The surface this binder covers is a patch of helices and loops where exposed valine, leucine and phenylalanine side chains sit among histidines and charged residues. It belongs to a RING-type domain-containing protein from rosids.

Target sequence: MDGPPGNDCCAICHGHFNIACQANCSHWFCGDCIMLVWHHGSVLQPCKCPLCRRQITLLVPGEASLRERNDPNVAEVLGKIERYNHLFGGNTSSLVQPDPHQKATAKTRTEL

The starting design was an 85-residue helical minibinder that made most of its contacts through helix 3, with help from helix 2.

Starting sequence: QSIIDLFEERLSKVLNKKQRKRLKRIVKLFRKRLKIIKKSKKGKEARRYEFLFEMFLEEIAKMINEEQEKKMIEIMEELLKIAAQ

The predicted pose of the binder on its target:
């Protein structure tokens, strides 16, 4: 089954999982909760799992979360997760349409 | 002198001492992440550089007020115009 255990709750908010995602260490979190953990530290580095302290290099949305991507609130959280995975993880399918142009991004790449 | 060096120099003029120290660390982390992305097989994906630059600005935005943020945006726009020439 692609989802958190039925009797579990999110260790961050202590509530029911909302837009659940699974870290590479196998722990489950609400999408927004783990994104807040990441944002609280440095967004230029991957965050560590609040339960096991292993570095999170991949966040995988649960199947139920992906089915509900037409909800704007769900889509927003899924977009944050996709950005995280693009920055710190391996290959994942894009859930967000490519942004056609951002001059700052292109110039940063050219600078290097 | 790189675009990032110019950005740091100009932004530092509107920051206090604590913020300037944090900015130096933020720039160092940004350059470290750039090296990692550039070395990976995904280093040619424009979207990774786009996301990284967004996170660079977001990290800076966490420590500045609204007035300083407006100045940061102005500085960024000016430097992008120069780089596009």
């Amino acid at each position: 089954m692609d989802g958190p255990p039925g009797n579990d709750c999110c260790a961050i908010c202590h509530g029911h999982f909302n837009i659940a995602c699974q870290a590479n260490c196998s722990h489950w979190f609400c999408g927004d909760c783990i994104m807040l953990v990441w944002h609280h530290g440095s967004v230029l580095q991957p965050c560590k799992c609040p339960l096991c302290r292993r570095q999170i290099t991949l966040l995988v949305p649960g199947e139920a979360s992906l089915r509900e991507r037409n909800d704007p609130n769900v889509a927003e959280v899924l977009g944050k997760i996709e950005r995280y995975n693009h920055l710190f993880g391996g290959n994942t399918s894009s859930l967000v349409q490519p942004d056609p142009h951002q001059k700052a991004t292109a110039k940063t790449r050219t600078e290097l | 002198q790189s675009i990032i060096d110019l950005f740091e120099e100009r932004l530092s003029k509107v920051l206090n001492k604590k913020q300037r120290k944090r900015l130096k660390r933020i720039v160092k982390l940004f350059r470290k992440r750039l090296k990692i992305i550039k070395k990976s097989k995904k280093g040619k994906e424009a979207r990774r550089y786009e996301f990284l630059f967004e996170m660079f600005l977001e990290e800076i935005a966490k420590m500045i007020n609204e007035e300083q943020e407006k100045k940061m945006i102005e500085i960024m726009e000016e430097l992008l115009k120069i780089a596009a020439q």

All structures, and whether each change helped or hurt binding, were computed and never checked by experiment. Below, target residues are labelled as such, and all others are the binder's.

## Round 1: Glu50→Gln/Phe51→Glu

In helix 3, Glu50 lay against target Thr105, near the like-charged target Asp99, while Phe51 rested on target Arg83, His86 and Leu87. The pair was predicted to be neutral for binding and was not kept. Glu51 retained those neighbours and hydrogen-bonded to target His86, but the binder shifted and Glu54 lost its salt bridge to target Arg83. Gains and losses may have cancelled.

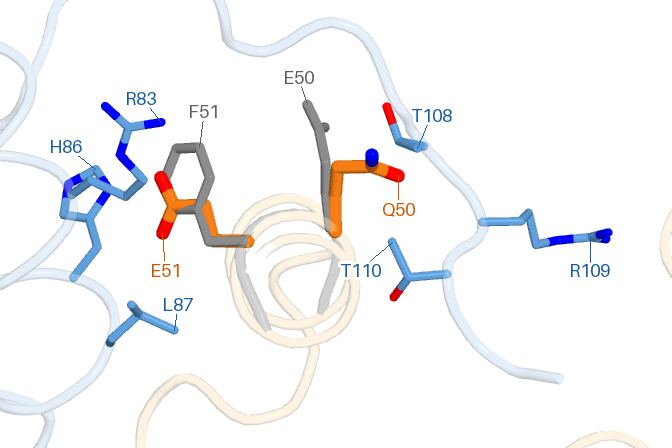
Phe51→Glu and Glu50→Gln near target Arg83, His86 and Leu87, with old side chains gray, new ones orange and target residues blue. The close-ups each come from a single predicted structure, whose polar contacts are dashed; some don't hold up in repeat predictions, and the text doesn't count them.

## Round 2: Leu29→Tyr/Phe51→Trp/Ala83→Trp

Leu29 in helix 2 touched target Leu44 and Gln45, Phe51 covered the patch around target His86, and the backbone of Ala83 in helix 4 hydrogen-bonded to target Lys107. Against the starting design, the predicted binding outcome was a loss. Trp51 kept its partners, but Tyr29 held only target Leu44, Trp83 disengaged, and Glu59 lost contacts with target Ser42 and Val43. The added bulk may have disturbed the fit.

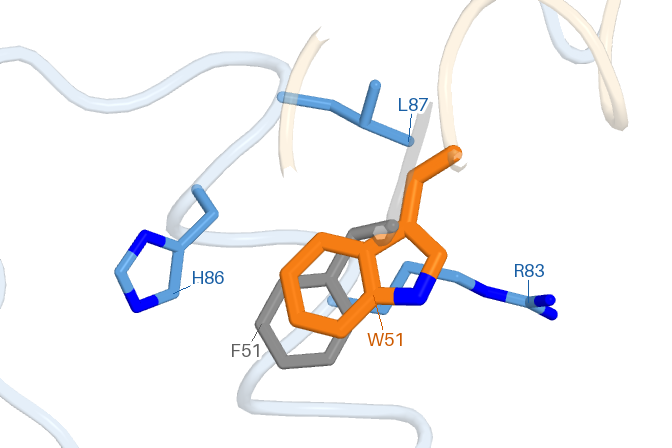
Phe51→Trp beside target Arg83, His86 and Leu87.

## Round 3: Leu34→Ile/Ala46→Leu/Tyr49→Arg

Leu34 in helix 2 met target Leu112. In helix 3, Ala46 grazed target Thr105 and Arg109, and Tyr49 leaned on that arginine. For modelled binding, the changes were harmful. The binder moved, and none of the new residues held a lasting contact. Arg49 may have been repelled by target Arg109, though its effect was not isolated.

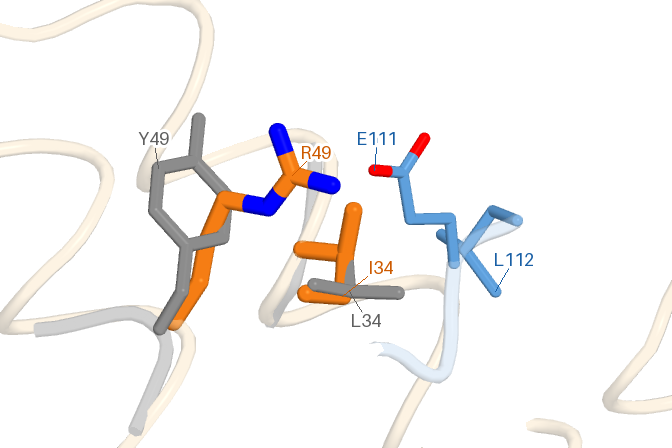
Tyr49→Arg and Leu34→Ile, with target Glu111 and Leu112.

## Round 4: Arg25→Gln/Arg33→His/Glu59→Ala

In helix 2, Arg25 brushed target Gln45 and Arg33 lay on target Phe88. Glu59 in helix 3 nestled against the target's Ser42–Leu44 loop, hydrogen-bonding to its serine and the backbone of its valine. In the prediction, this set appeared to disfavor binding strongly. No reliable bound arrangement emerged, so any explanation is tentative, but alanine cannot reproduce glutamate's side-chain hydrogen bonds.

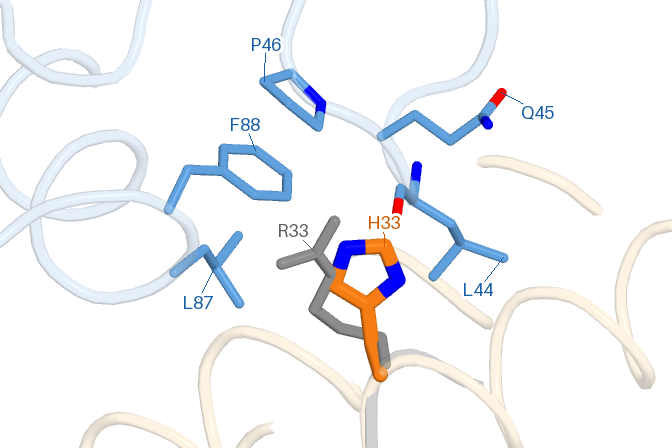
Arg33→His overlaid on the earlier pose, near target Leu44, Leu87 and Phe88.

## Round 5: Ile3→Tyr/Phe30→Gln/Tyr49→Leu

Ile3 in helix 1 just reached target Glu111, Phe30 in helix 2 covered target Leu44, and Tyr49 met target Arg109. The computed call was far worse. The binder could not be placed with confidence. One plausible cause is that polar glutamine made a poor partner for the target's leucine.

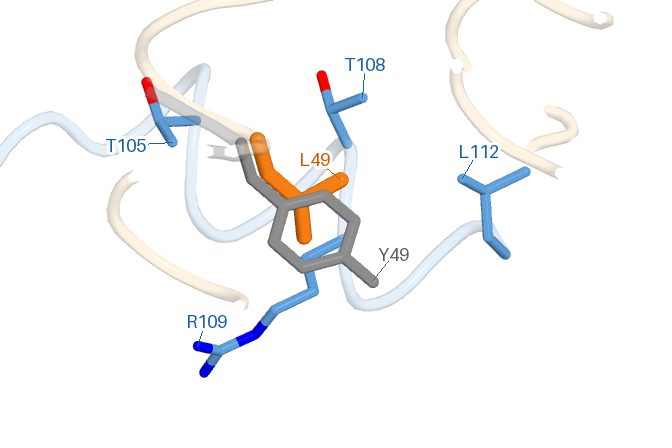
Tyr49→Leu overlaid on the earlier pose, near target Thr105, Arg109 and Leu112.

## Round 6: Lys42→Arg/Met55→Ala

Lys42, in the loop before helix 3, skimmed target Gly90, while Met55 in helix 3 pressed against target Trp38, Val43 and Leu87. The pair was predicted to be favorable for binding, and this became the best design so far. Arg42 hydrogen-bonded to target His86 and the backbone of target Gly90, while Ala55 touched only target Val43. The gain could reflect arginine's new bonds, an easier fit for the small alanine, or both.

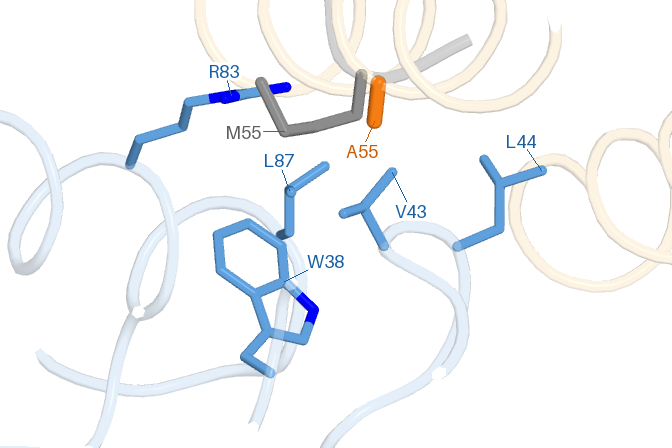
Met55→Ala among target Trp38, Val43 and Leu87.

## Round 7: Glu45→Lys/Ala55→Glu

The loop residue Glu45 lightly touched target His86, and Ala55 sat on target Val43. Compared with the best design so far, the predicted outcome was a large loss. Lys45 found no stable partner. Glu55 formed a salt bridge with target Arg83, but Glu58 lost its own. Merely swapping bridges probably did not repay the cost of putting a charge against nonpolar target Trp38 and Val43.

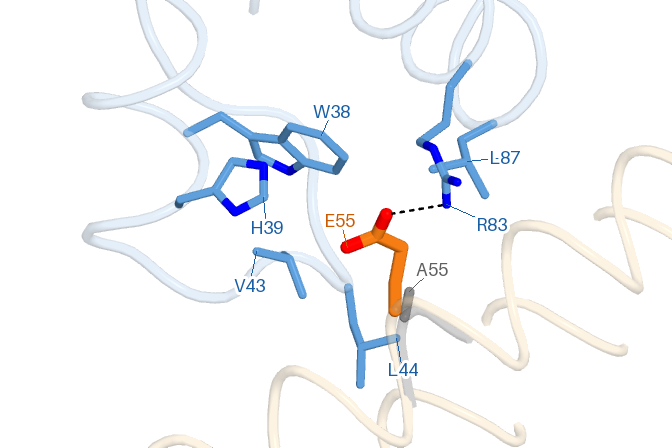
Ala55→Glu near target Trp38, Val43 and Arg83.

## Round 8: Ile3→His/Glu58→Asn/Lys62→Gln

Ile3 now rested on target Glu111. In helix 3, Glu58 hydrogen-bonded to target His39 and paired with target Arg83, while Lys62 bonded to the backbone of target His39 and Gly41. For predicted binding, the changes were very harmful. The binder shifted, His3 and Gln62 lost contact, and Asn58 only grazed target His39 and Val43. The shorter side chains at 58 and 62 probably lacked the necessary reach.

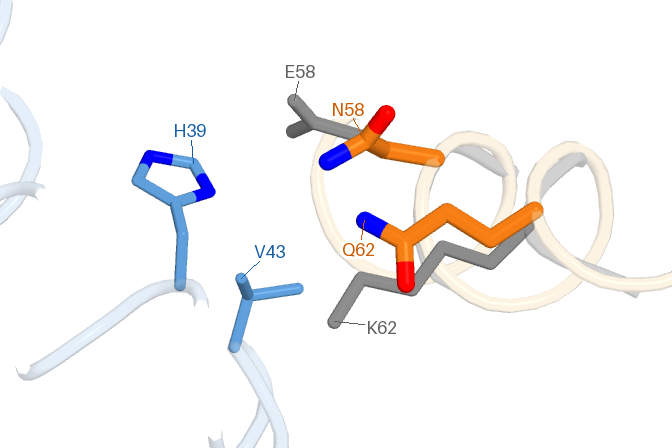
Lys62→Gln and Glu58→Asn, with target His39 and Val43.

## Round 9: Arg33→Gln/Gly43→Ser/Phe51→Leu

Arg33 lay on target Phe88, the loop's Gly43 brushed target Arg109, and Phe51 covered target Arg83, His86 and Leu87. Taken together, the changes appeared binding-neutral in the model and were set aside. In a shifted pose, Gln33 still met target Phe88 and Leu51 still met target Arg83 and His86, suggesting that position 51 did not need an aromatic ring.

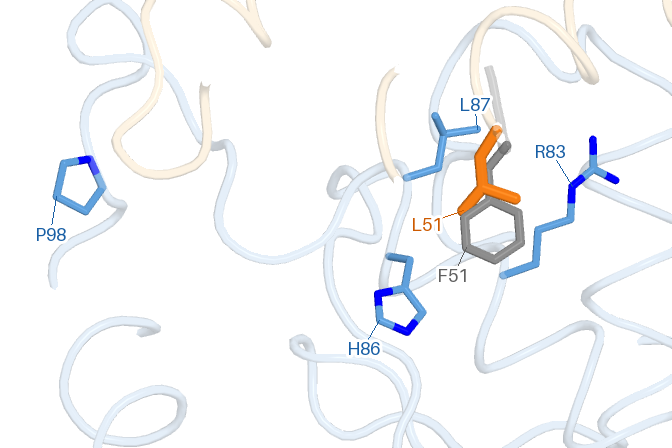
Phe51→Leu beside target Arg83, His86 and Leu87.

## Round 10: Ala55→Lys/Glu59→Phe

Ala55 touched target Val43, and Glu59 hydrogen-bonded to the same target loop. The predicted verdict was far worse. No trustworthy pose was found. Lysine presumably brought a long, charged side chain into a largely nonpolar site near target Arg83, while phenylalanine could not replace glutamate's hydrogen bonds. Either might have been enough.

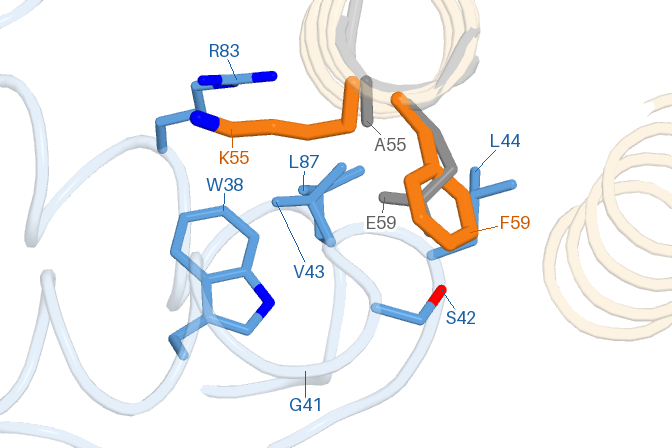
Glu59→Phe and Ala55→Lys overlaid on the earlier pose, near target Trp38, Ser42, Val43 and Arg83.

## Round 11: Ile4→Val/Glu50→Tyr

Ile4 in helix 1 contacted target Leu112, and Glu50 hydrogen-bonded to target Thr105. The pair was computed to be neutral for binding and was not carried forward. Neither replacement stayed in touch with the target, which suggests that these contacts contributed little.

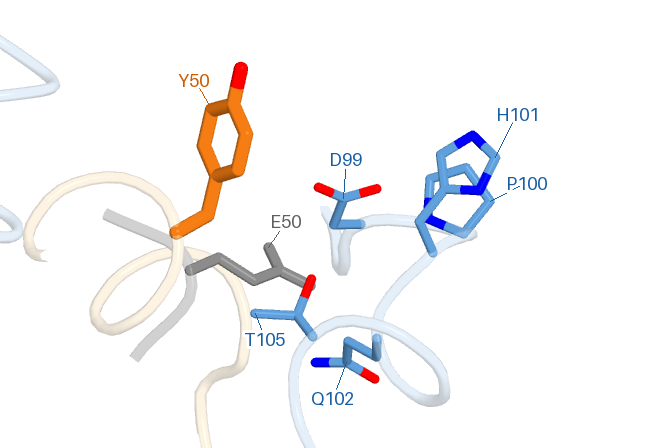
Glu50→Tyr near target Asp99, Gln102 and Thr105.

## Round 12: Arg47→Val/Ala55→Glu

Arg47 in helix 3 formed a salt bridge with target Glu82, and Ala55 sat on target Val43. Relative to the best design so far, the modelled outcome was a large loss. The binder shifted, and Val47 touched target His86 but could form no bridge. Glu55 again took target Arg83 from Glu58 while lying against nonpolar residues, strengthening the suspicion that charge suits position 55 poorly.

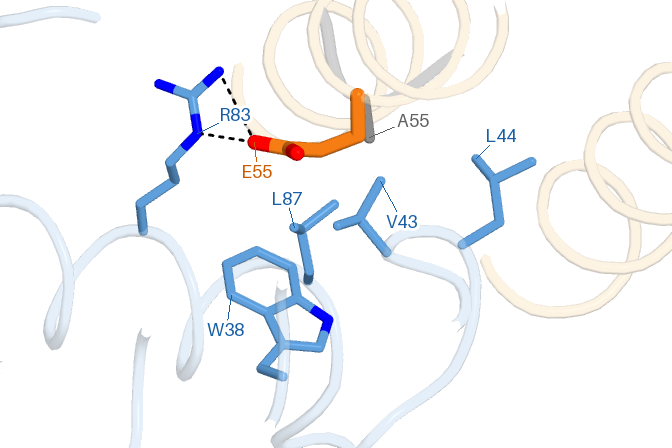
Ala55→Glu among target Trp38, Val43, Arg83 and Leu87.

## Round 13: Phe30→Leu/Leu52→Phe/Phe53→Tyr

Phe30 now met target Leu112. In helix 3, Leu52 lay against target Leu87, and Phe53 had no regular target partner. For expected binding, the changes were very harmful. Leu30 moved to target Leu44 and Phe52 reached target Leu87 and Phe88, but Arg47 lost its bridge to target Glu82. The larger ring at 52 may have levered the binder into this different pose.

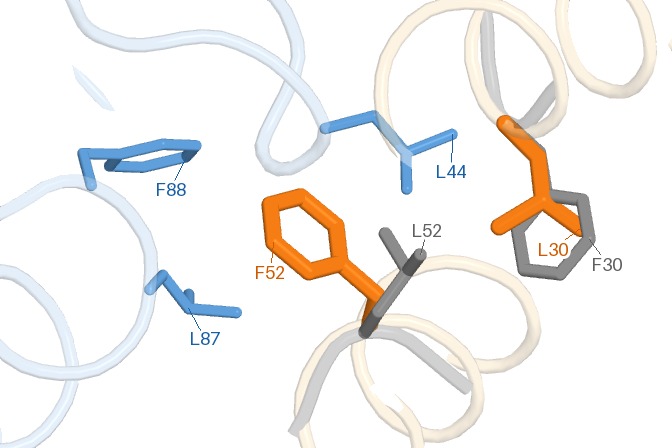
Leu52→Phe and Phe30→Leu near target Leu44, Leu87 and Phe88.

## Round 14: Asn16→Ser/Arg33→Gln/Glu45→Asp

Asn16 sat in a loop without lasting target contact, Arg33 lay on target Phe88, and Glu45 grazed target His86. As modelled, the combination appeared to disfavor binding. The replacements made essentially the same contacts, so the interface offers no clear explanation.

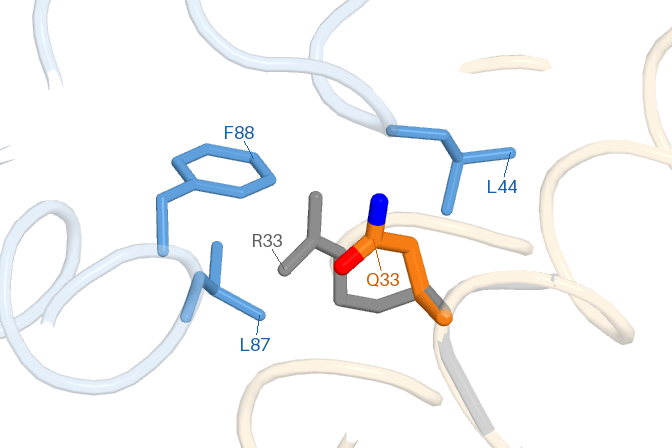
Arg33→Gln near target Leu44, Leu87 and Phe88.

## Round 15: Phe51→Leu/Phe56→Leu/Glu58→Leu

Along helix 3, Phe51 covered target Arg83, His86 and Leu87, Phe56 brushed target Leu44, and Glu58 bonded to target His39 and Arg83. The computed call was better, making this the best design so far. Leu51 and Leu56 kept their predecessors' contacts, and Leu58 settled on target His39 and Val43. Glu45 gained a hydrogen bond to target His86 and Arg48 one to the backbone of target Leu87, although Glu59 lost its bond to target Ser42. Nonpolar packing at 58, with these new bonds, may have outweighed the lost polar contacts.

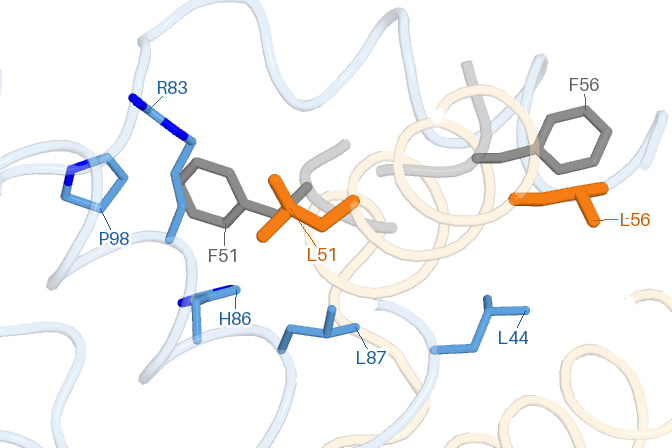
Phe51→Leu and Phe56→Leu, with target Leu44, Arg83, His86 and Leu87.

## Round 16: Ile37→Ala/Leu51→Lys/Ala83→Arg

Ile37 in helix 2 skimmed target Leu87, Leu51 rested on target Arg83, His86 and Leu87, and Ala83 no longer had a stable contact. The set was predicted to be strongly unfavorable for binding. Lys51 held only target Leu87, the binder shifted, and Glu45, Arg47 and Arg48 each lost a polar contact. Repulsion between Lys51 and target Arg83 is plausible, since glutamate had been tolerated there.

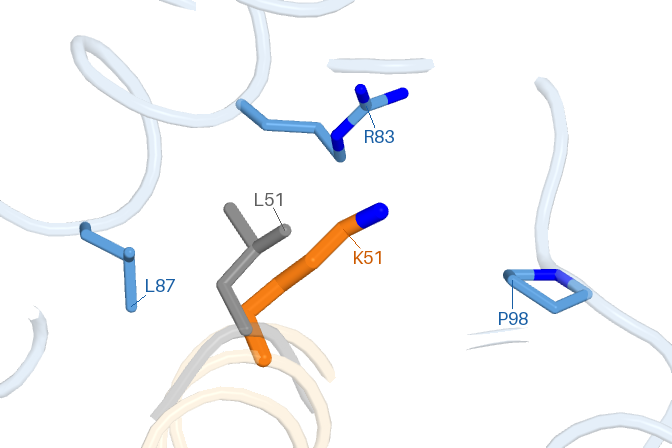
Leu51→Lys near target Arg83, Leu87 and Pro98.

## Round 17: Leu6→Gln/Glu45→Asp/Leu57→Met

Leu6 in helix 1 and Leu57 in helix 3 had no consistent target contact, while Glu45 hydrogen-bonded to target His86. Against the best design so far, the predicted outcome was a gain, and the changes were kept. Asp45 preserved the bond, and Gln6 and Met57 gained no partners. The contacts do not explain the improvement, and Glu45→Asp had also been part of a loss in round 14.

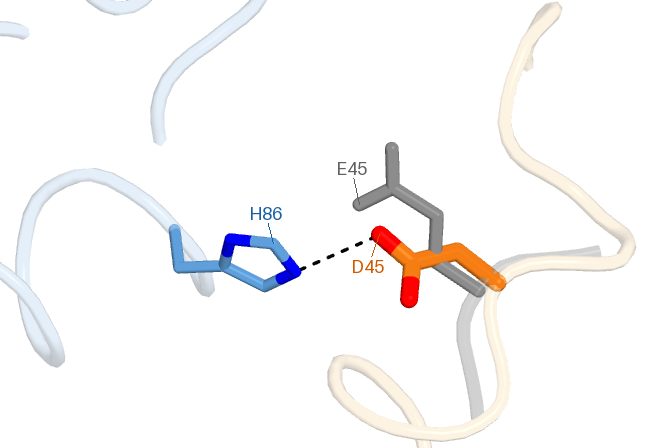
Glu45→Asp beside target His86.

## The final design and what the target wants

The best design overall came from round 17 and was predicted to bind far better than the start, with a confidently modelled interface. It carried Leu6→Gln/Lys42→Arg/Glu45→Asp/Phe51→Leu/Met55→Ala/Phe56→Leu/Leu57→Met/Glu58→Leu.

Final sequence: QSIIDQFEERLSKVLNKKQRKRLKRIVKLFRKRLKIIKKSKRGKDARRYELLFEALMLEIAKMINEEQEKKMIEIMEELLKIAAQ

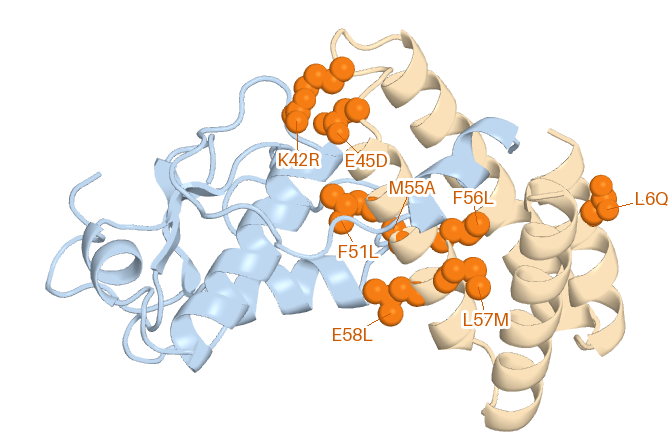
The final complex, with the target pale blue, the binder pale orange and side chains that differ from the start as orange spheres.

Because changes always came in groups, the preferences of individual positions are inferences. The predictions favor a nonpolar centre of modest size on helix 3: leucines at 51 and 52 around target Leu87, alanine at 55 on target Val43, and leucine at 58 against target His39 and Val43. Beside it, Leu29 and Phe30 cover target Leu44, and Tyr49 meets target Arg109.

They also favor polar anchors at both ends of that helix. At one, an acidic residue at 45 bonds to target His86, Arg47 pairs with target Glu82, and Arg48 bonds to the target backbone. At the other, Glu59 and Lys62 hold the backbone of the target's His39–Val43 stretch.

The predictions argue against charge at 55, positive charge at 51, extra aromatic bulk at 29, 51 or 52, a polar residue at 30, shorter amides at 58 and 62, and loss of the glutamate at 59.